# Designing an antibody against a NUMOD1 domain-containing protein

The target is a NUMOD1 domain-containing protein from Carnobacterium viridans, possibly just one domain of it. Its site is mostly loops, with a little helix, and combines a lysine- and arginine-rich stretch with a partly hydrophobic patch.

Target sequence: MKSETEMKMIKRKRSKEVTVRNKFTGEEKVFNTVGEASEFLGCSRVHLSGIISGKRKNRTEYIFSTD

Starting antibody Fv: VH: QVQLVQSGAEVKKPGSSVKVSCKASGGTDDSGVISWVRQAPGQGLEWMGWIDSDFRKTNYAQKFQGRVIITADESSNTAYMELNSLKSEDTAVYYCAKDGLLPDQYNPDQQFEVLAIWGQGTMVTVSS VL: DIVLTQTPLSLPVSLGDQASISCRSSQSLLDSNGNTDLHWYLQKPGQSPKLLIYKASNRASGVPDRFSGSGSGTDFTLKISRVEAEDLGVYFCSQDLNLEHHTFGAGTKLELK

Predicted complex (target, then binder):
Amino acid sequence: MKSETEMKMIKRKRSKEVTVRNKFTGEEKVFNTVGEASEFLGCSRVHLSGIISGKRKNRTEYIFSTD
Amino acid sequence: QVQLVQSGAEVKKPGSSVKVSCKASGGTDDSGVISWVRQAPGQGLEWMGWIDSDFRKTNYAQKFQGRVIITADESSNTAYMELNSLKSEDTAVYYCAKDGLLPDQYNPDQQFEVLAIWGQGTMVTVSS
Amino acid sequence: DIVLTQTPLSLPVSLGDQASISCRSSQSLLDSNGNTDLHWYLQKPGQSPKLLIYKASNRASGVPDRFSGSGSGTDFTLKISRVEAEDLGVYFCSQDLNLEHHTFGAGTKLELK
Repeated sequence: MKSETEMKMIKRKRSKEVTVRNKFTGEEKVFNTVGEASEFLGCSRVHLSGIISGKRKNRTEYIFSTD
Repeated sequence: QVQLVQSGAEVKKPGSSVKVSCKASGGTDDSGVISWVRQAPGQGLEWMGWIDSDFRKTNYAQKFQGRVIITADESSNTAYMELNSLKSEDTAVYYCAKDGLLPDQYNPDQQFEVLAIWGQGTMVTVSS
Repeated sequence: DIVLTQTPLSLPVSLGDQASISCRSSQSLLDSNGNTDLHWYLQKPGQSPKLLIYKASNRASGVPDRFSGSGSGTDFTLKISRVEAEDLGVYFCSQDLNLEHHTFGAGTKLELK
């Protein structure tokens, strides 16, 4: 039987999801990791991570968010 | 640290085109974006556009839209700026420039992407 | 478009003087991350521009502490506490708040009287 604490731990492991939304079409996709999102977009993972964290400029048609 | 080396000076006739190259070398810090800025003799700096090769996107200043083409060749780490239908007013030094990642001095674990690395410039002279 | 207005356009000095250069933006340069997207460059005769100050007040590597940048919103100042011969040249402010249209001020020439 699973405790409330165990379910809470599982939920925390998934809090790093990345949502990618095209700001012109409104299309939205959710990825489990930044690596999966970068693979989908065909770009460098390090570059995308920098955009998401705010250290690099976002020149793309996408809006990125994380939980 | 990345270095940007540009192609040599050119003399062109009105109505012709010029294509200036900008080769990035010497570093592992790849921002993926090259900007082009020009400076007419005795004048200020004028932004022309940028290319982000990682996201395959270009952007041009409205003044140059339709006359400028910015491209990149990933295999040679070289960006190009082509300016068409040249006029005498296009006589200028043309610079490529690249963002660097610079520290936030007030929060040292953070970094900023800022236009910091400039090529040596390419003089383009348009005369009859 | 964001217009940057620099004053003065020419600033004659004696070595050892304090110098102050103003840059005024037609709109706020505060970005959505809380940073101010205003930068300063020095261009010496025959050279490419070189970054001095970024994000209003951060000194680039190798820039002496006699250079300081300040301001927020629309009004910005570059100060040189004691001008040296190597400081002579043209100073430009620049903004990249609008990534689809970067702009530069017209420049301020720092020159000997």

Binder residues are labelled heavy or light and numbered sequentially along each chain. All structures and outcomes here are computed, not measured in an experiment.

## Trial 1: heavy Lys57Glu + heavy Phe112Val + light Leu99Arg

Heavy Lys57 hydrogen-bonds to the backbone of target Arg59, heavy Phe112 grazes target Lys55, and light Leu99 rests against target Lys57. Do Glu, Val and Arg in their places weaken predicted binding?

Prediction: Yes, they do. The variant has no reliable pose. Arginine near target Lys57 may be repelled, but the mutations' effects cannot be separated.

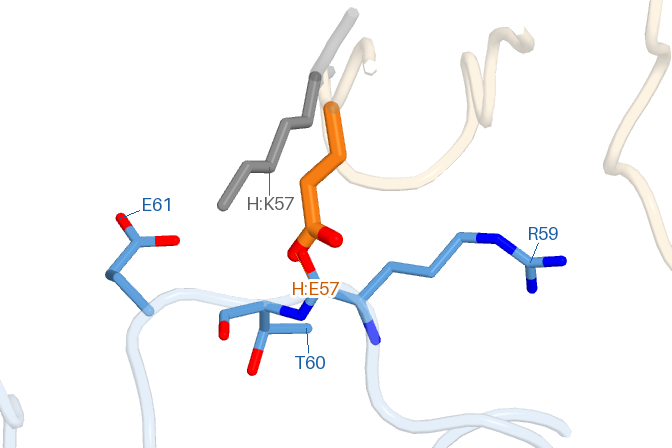
Heavy Lys57Glu overlaid on the earlier pose, with the old side chain gray, the new one orange, and target Arg59, Thr60 and Glu61 blue. In every panel, a dashed line is a polar contact in that particular model; the text follows the consensus of the predictions, so the two can differ.

## Trial 2: heavy Glu113Tyr

Heavy Glu113 lies against target Arg56, forms a salt bridge with it, and hydrogen-bonds to the backbones of target Lys55 and Lys57. Should we consider the tyrosine variant a downgrade from the starting design?

Prediction: Yes, a large downgrade. No dependable pose emerges. A bulky, neutral ring probably cannot replace a carboxylate against this positively charged loop.

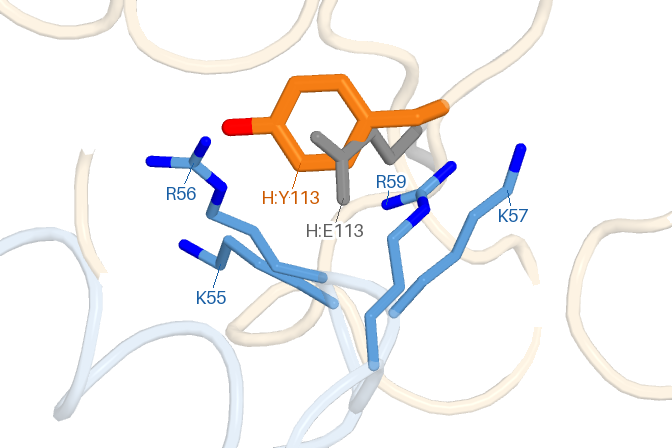
Heavy Glu113Tyr overlaid on the earlier pose, with target Lys55, Arg56, Lys57 and Arg59.

## Trial 3: heavy Phe55Tyr + heavy Phe112Tyr

Heavy Phe55 nestles among target Cys43, His47, Ile51 and Thr60, while heavy Phe112 brushes target Lys55. Does changing both to tyrosine favour predicted binding or disfavour it?

Prediction: Disfavours it. Heavy Tyr55 keeps target Thr60, reaches Leu41 and hydrogen-bonds to Glu61, but leaves Cys43, His47 and Ile51. Heavy Asp54 loses target Cys43 and Ser44, heavy Asp52 gains target Arg59, and heavy Tyr112 stays peripheral. The hydroxyl at heavy 55 may draw the ring out of its patch, though that mutation is not tested alone.

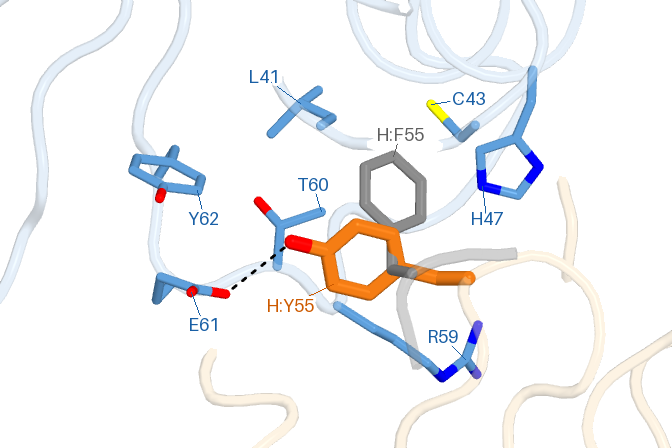
Heavy Phe55Tyr with target Leu41, Cys43, His47, Thr60 and Glu61.

## Trial 4: heavy Gly32Pro + heavy Val33Ile + heavy Asp99Glu

Heavy Gly32 has no lasting contact, heavy Val33 leans on target Arg59, and heavy Asp99 forms salt bridges with target Lys57 and Arg59. Is the effect of Pro, Ile and Glu on predicted affinity positive, negative, or null?

Prediction: Positive, and all three are carried forward. Heavy Pro32 now meets target His47, heavy Ile33 and Glu99 keep their predecessors' partners, and heavy Phe55 gains target Leu41. Proline may stiffen the loop while the larger side chains fit more snugly, but no single mutation can be credited.

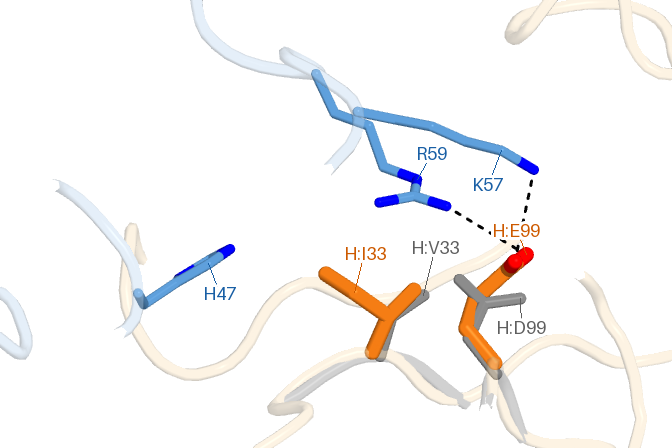
Heavy Asp99Glu + heavy Val33Ile with target His47, Lys57 and Arg59.

## Trial 5: heavy Ile33Glu + heavy Trp50Asp

Heavy Ile33 and Trp50 both press against target Arg59. In which direction does making them acidic push predicted binding?

Prediction: Sharply downward. The variant cannot be placed with confidence. Acids might seem natural partners for arginine, but its aliphatic stem and flat head also suit nonpolar and aromatic neighbours. Losing these, and crowding charge near heavy Glu99, is plausibly costly.

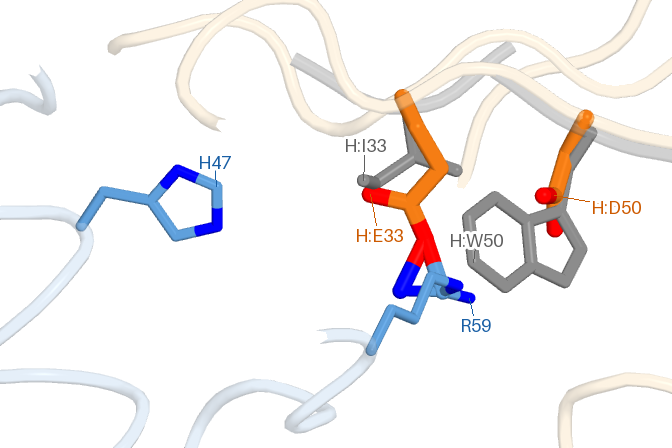
Heavy Ile33Glu + heavy Trp50Asp with target His47 and Arg59.

## Trial 6: heavy Phe112Gly + heavy Glu113Ile

Heavy Phe112 skims target Lys55. Heavy Glu113 now forms salt bridges with target Arg56 and Arg59 and still hydrogen-bonds to the backbone of target Lys57. Do glycine and isoleucine here weaken predicted binding?

Prediction: Yes, greatly. No trustworthy pose results. Glycine may loosen the loop, but the lost carboxylate is a likely cause, since replacing heavy Glu113 alone is also very damaging.

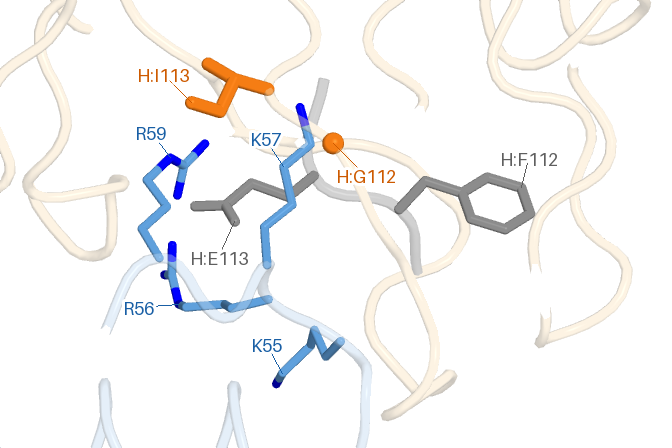
Heavy Phe112Gly + heavy Glu113Ile overlaid on the earlier pose, with target Lys55, Arg56, Lys57 and Arg59.

## Trial 7: heavy Phe55Ile

Heavy Phe55 spans target Leu41, Cys43, His47, Ile51 and Thr60. Is the isoleucine variant a downgrade from the best design so far?

Prediction: Yes, a downgrade. Heavy Ile55 touches target Cys43, Arg59 and Thr60 but loses Leu41, His47 and Ile51. A new hydrogen bond from heavy Asp54 to target Ser44 does not make up the difference. Tyrosine also gives up target His47 and Ile51, suggesting that this patch suits a plain aromatic ring.

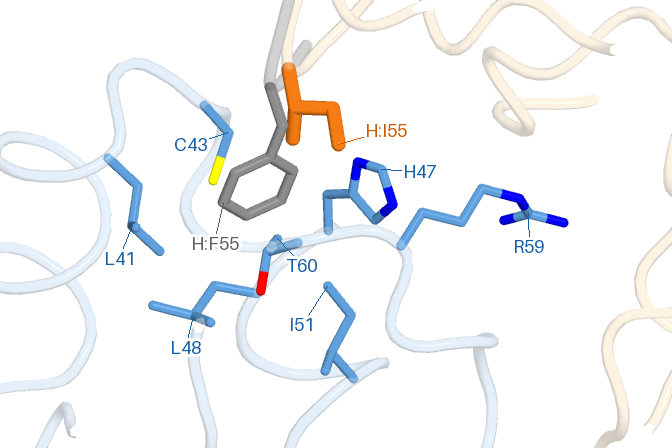
Heavy Phe55Ile with target Leu41, Cys43, His47, Ile51, Arg59 and Thr60.

## Trial 8: heavy Ile33Trp + heavy Lys57Tyr

Heavy Ile33 sits against target Arg59, while heavy Lys57 now only brushes target Arg59, Thr60 and Glu61. Do tryptophan and tyrosine here favour predicted binding or disfavour it?

Prediction: They strongly disfavour it. The pose is too uncertain to read contacts from. Tryptophan may overfill the space beside target Arg59, although the tyrosine could also contribute.

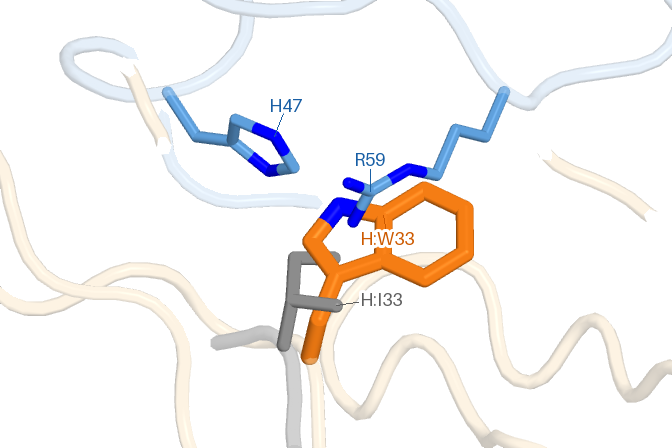
Heavy Ile33Trp with target His47 and Arg59.

## Trial 9: heavy Asp52Ser + heavy Leu101His

Heavy Asp52 just reaches target His47, and heavy Leu101 lies along target Lys55 and Arg56. Is the effect of serine and histidine on predicted affinity positive, negative, or null?

Prediction: Strongly negative. No convincing arrangement is found. Polar histidine may cover the stems of those basic residues less well than leucine, or the aspartate may help shape its own loop.

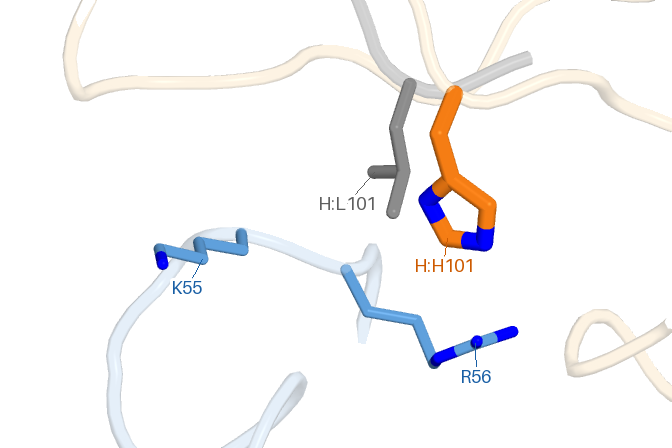
Heavy Leu101His with target Lys55 and Arg56.

## Trial 10: heavy Ile33Glu + light Leu99Trp

Heavy Ile33 contacts target Arg59, and light Leu99 contacts target Lys57. In which direction do glutamate and tryptophan push predicted binding?

Prediction: Steeply downward. Heavy Glu33 stays against target Arg59 and adds a salt bridge, while light Trp99 shifts from target Lys57 to Arg59. An extra salt bridge is thus no guarantee of improvement. Burying another charge or uncovering target Lys57 may outweigh it.

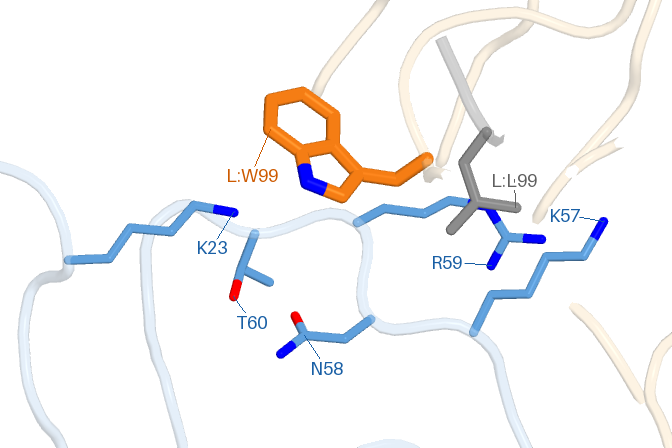
Light Leu99Trp with target Lys57, Asn58, Arg59 and Thr60.

## Trial 11: heavy Lys57Leu

Heavy Lys57 makes only glancing contact with target Arg59, Thr60 and Glu61. Does leucine here weaken predicted binding?

Prediction: No, it strengthens it, and the mutation is kept. Heavy Leu57 settles against target Thr60. A compact nonpolar side chain probably suits the threonine's methyl group, and it removes a positive charge near target Arg59.

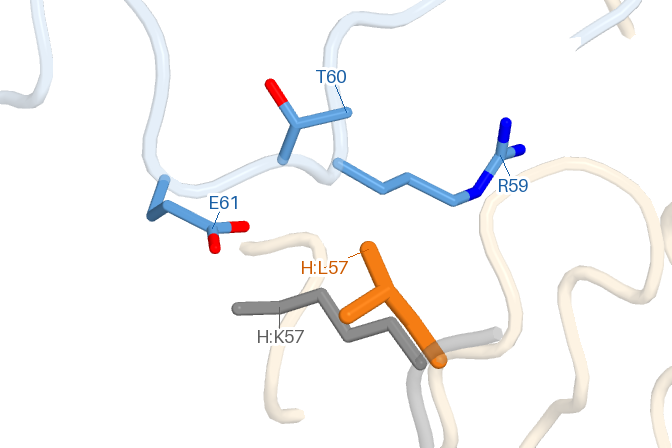
Heavy Lys57Leu with target Arg59, Thr60 and Glu61.

## Trial 12: heavy Ser31Asp + light Leu97Tyr

Heavy Ser31 grazes target Arg56, and light Leu97 has no persistent contact. Should we consider the variant with aspartate and tyrosine a downgrade from the best design so far?

Prediction: No, an upgrade, and both mutations are carried forward. Heavy Asp31 forms a salt bridge with target Arg56, as heavy Glu113 gives up its own bridge to that residue. Light Tyr97 finds no steady partner, so the aspartate is the likelier contributor, though it is not tested alone.

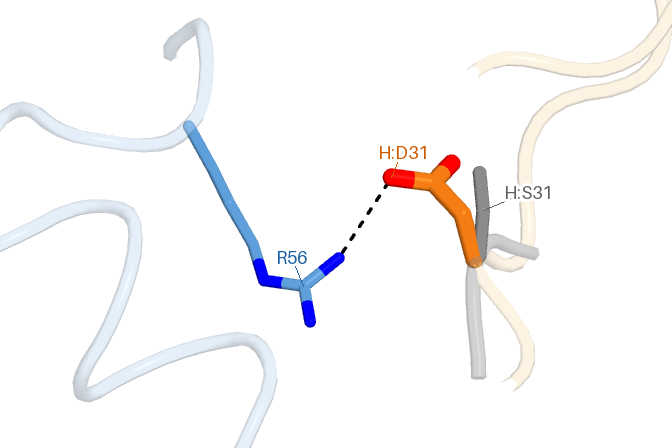
Heavy Ser31Asp with target Arg56.

## Trial 13: heavy Ile33Leu + heavy Leu57Tyr + heavy Leu101Met

Heavy Ile33 rests on target Arg59, heavy Leu57 on target Thr60, and heavy Leu101 on target Lys55 and Arg56. Do Leu, Tyr and Met in their places favour predicted binding or disfavour it?

Prediction: They disfavour it heavily. The variant has no reliable pose. The replacements remain largely hydrophobic, so shape probably matters at one or more of these positions.

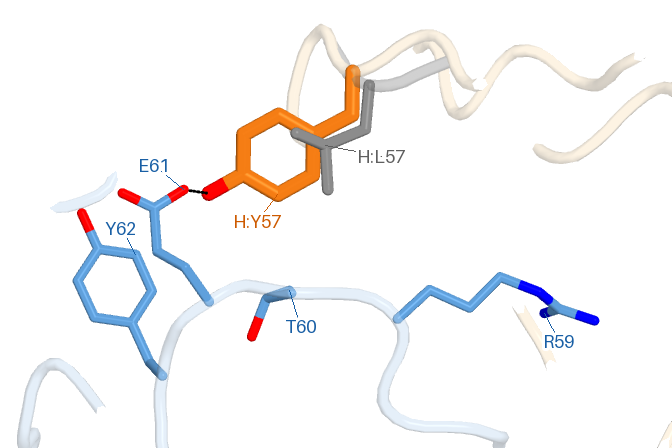
Heavy Leu57Tyr with target Arg59, Thr60, Glu61 and Tyr62.

## Trial 14: heavy Gln105Pro + heavy Gln110Asp

Both glutamines lie in CDR-H3, and neither consistently touches the target. Is the effect of proline and aspartate on predicted affinity positive, negative, or null?

Prediction: Negative. The new residues make no steady contact either, yet heavy Leu101 loses its packing against target Lys55. A change in loop shape could explain this indirect effect.

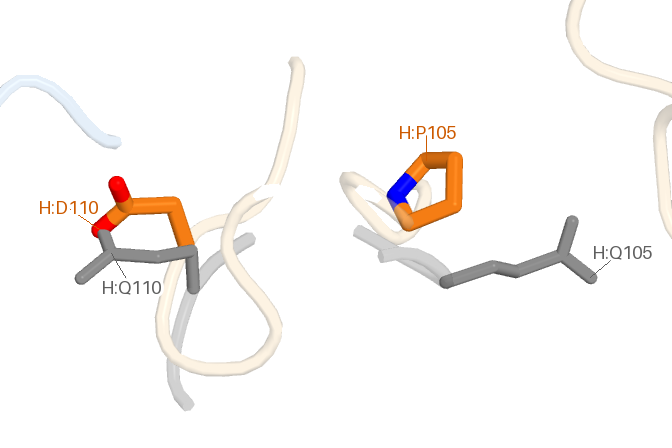
Heavy Gln105Pro + heavy Gln110Asp, with no target residue close enough to draw.

## Trial 15: light Glu100Thr + light His101Gln

Light Glu100 and His101 sit in CDR-L3 without lasting target contacts. In which direction do threonine and glutamine push predicted binding?

Prediction: Nowhere; it stays about level, and the mutations are not kept. Neither new residue engages the target, which probably explains the indifference.

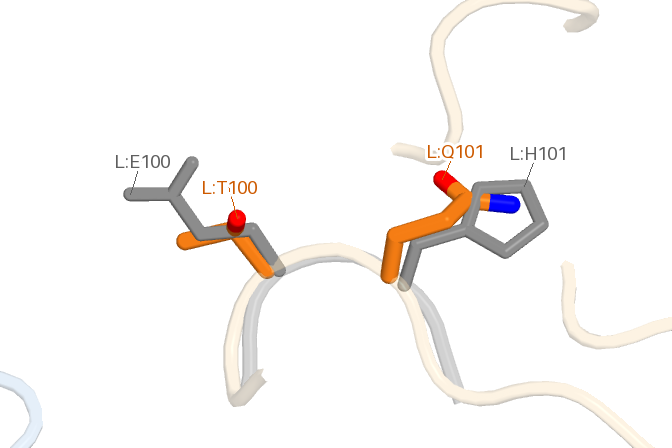
Light Glu100Thr + light His101Gln, with no target residue close enough to draw.

## What this target wants from a binder

The overall best design comes from trial 12 and is predicted to bind far better than the start. It carries heavy Ser31Asp + Gly32Pro + Val33Ile + Lys57Leu + Asp99Glu, together with light Leu97Tyr.

Final sequence: VH: QVQLVQSGAEVKKPGSSVKVSCKASGGTDDDPIISWVRQAPGQGLEWMGWIDSDFRLTNYAQKFQGRVIITADESSNTAYMELNSLKSEDTAVYYCAKEGLLPDQYNPDQQFEVLAIWGQGTMVTVSS VL: DIVLTQTPLSLPVSLGDQASISCRSSQSLLDSNGNTDLHWYLQKPGQSPKLLIYKASNRASGVPDRFSGSGSGTDFTLKISRVEAEDLGVYFCSQDYNLEHHTFGAGTKLELK

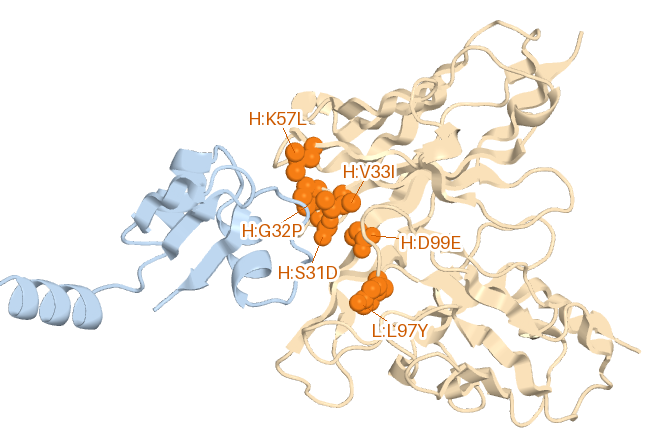
The final complex, with the target pale blue, the binder pale orange, and side chains that differ from the start as orange spheres.

Along the target's basic loop, the predictions favour well-placed acids: heavy Asp31 for target Arg56, heavy Glu99 for target Lys57 and Arg59, light Asp96 for target Lys57, and heavy Glu113 for target Arg59 and the loop backbone. They also favour nonpolar cover for that loop, with heavy Ile33 and Trp50 on target Arg59, heavy Leu101 on target Lys55 and Arg56, light Leu99 on target Lys57, and heavy Leu57 on target Thr60.

At the neighbouring patch, they favour phenylalanine at heavy 55, reaching target Leu41, Cys43, His47 and Ile51. Heavy Pro32 adds packing against target His47, and heavy Asp54 hydrogen-bonds to target His47 and the Ser44 backbone.

The predictions argue against removing the acid at heavy 113, altering the ring at heavy 55, or trading snug nonpolar residues for charged or bulkier ones. Even CDR-H3 positions away from the target call for care. The evidence is clearest at heavy 55, 57 and 113, where mutations are tested alone; elsewhere it rests on combined mutations or modelled contacts.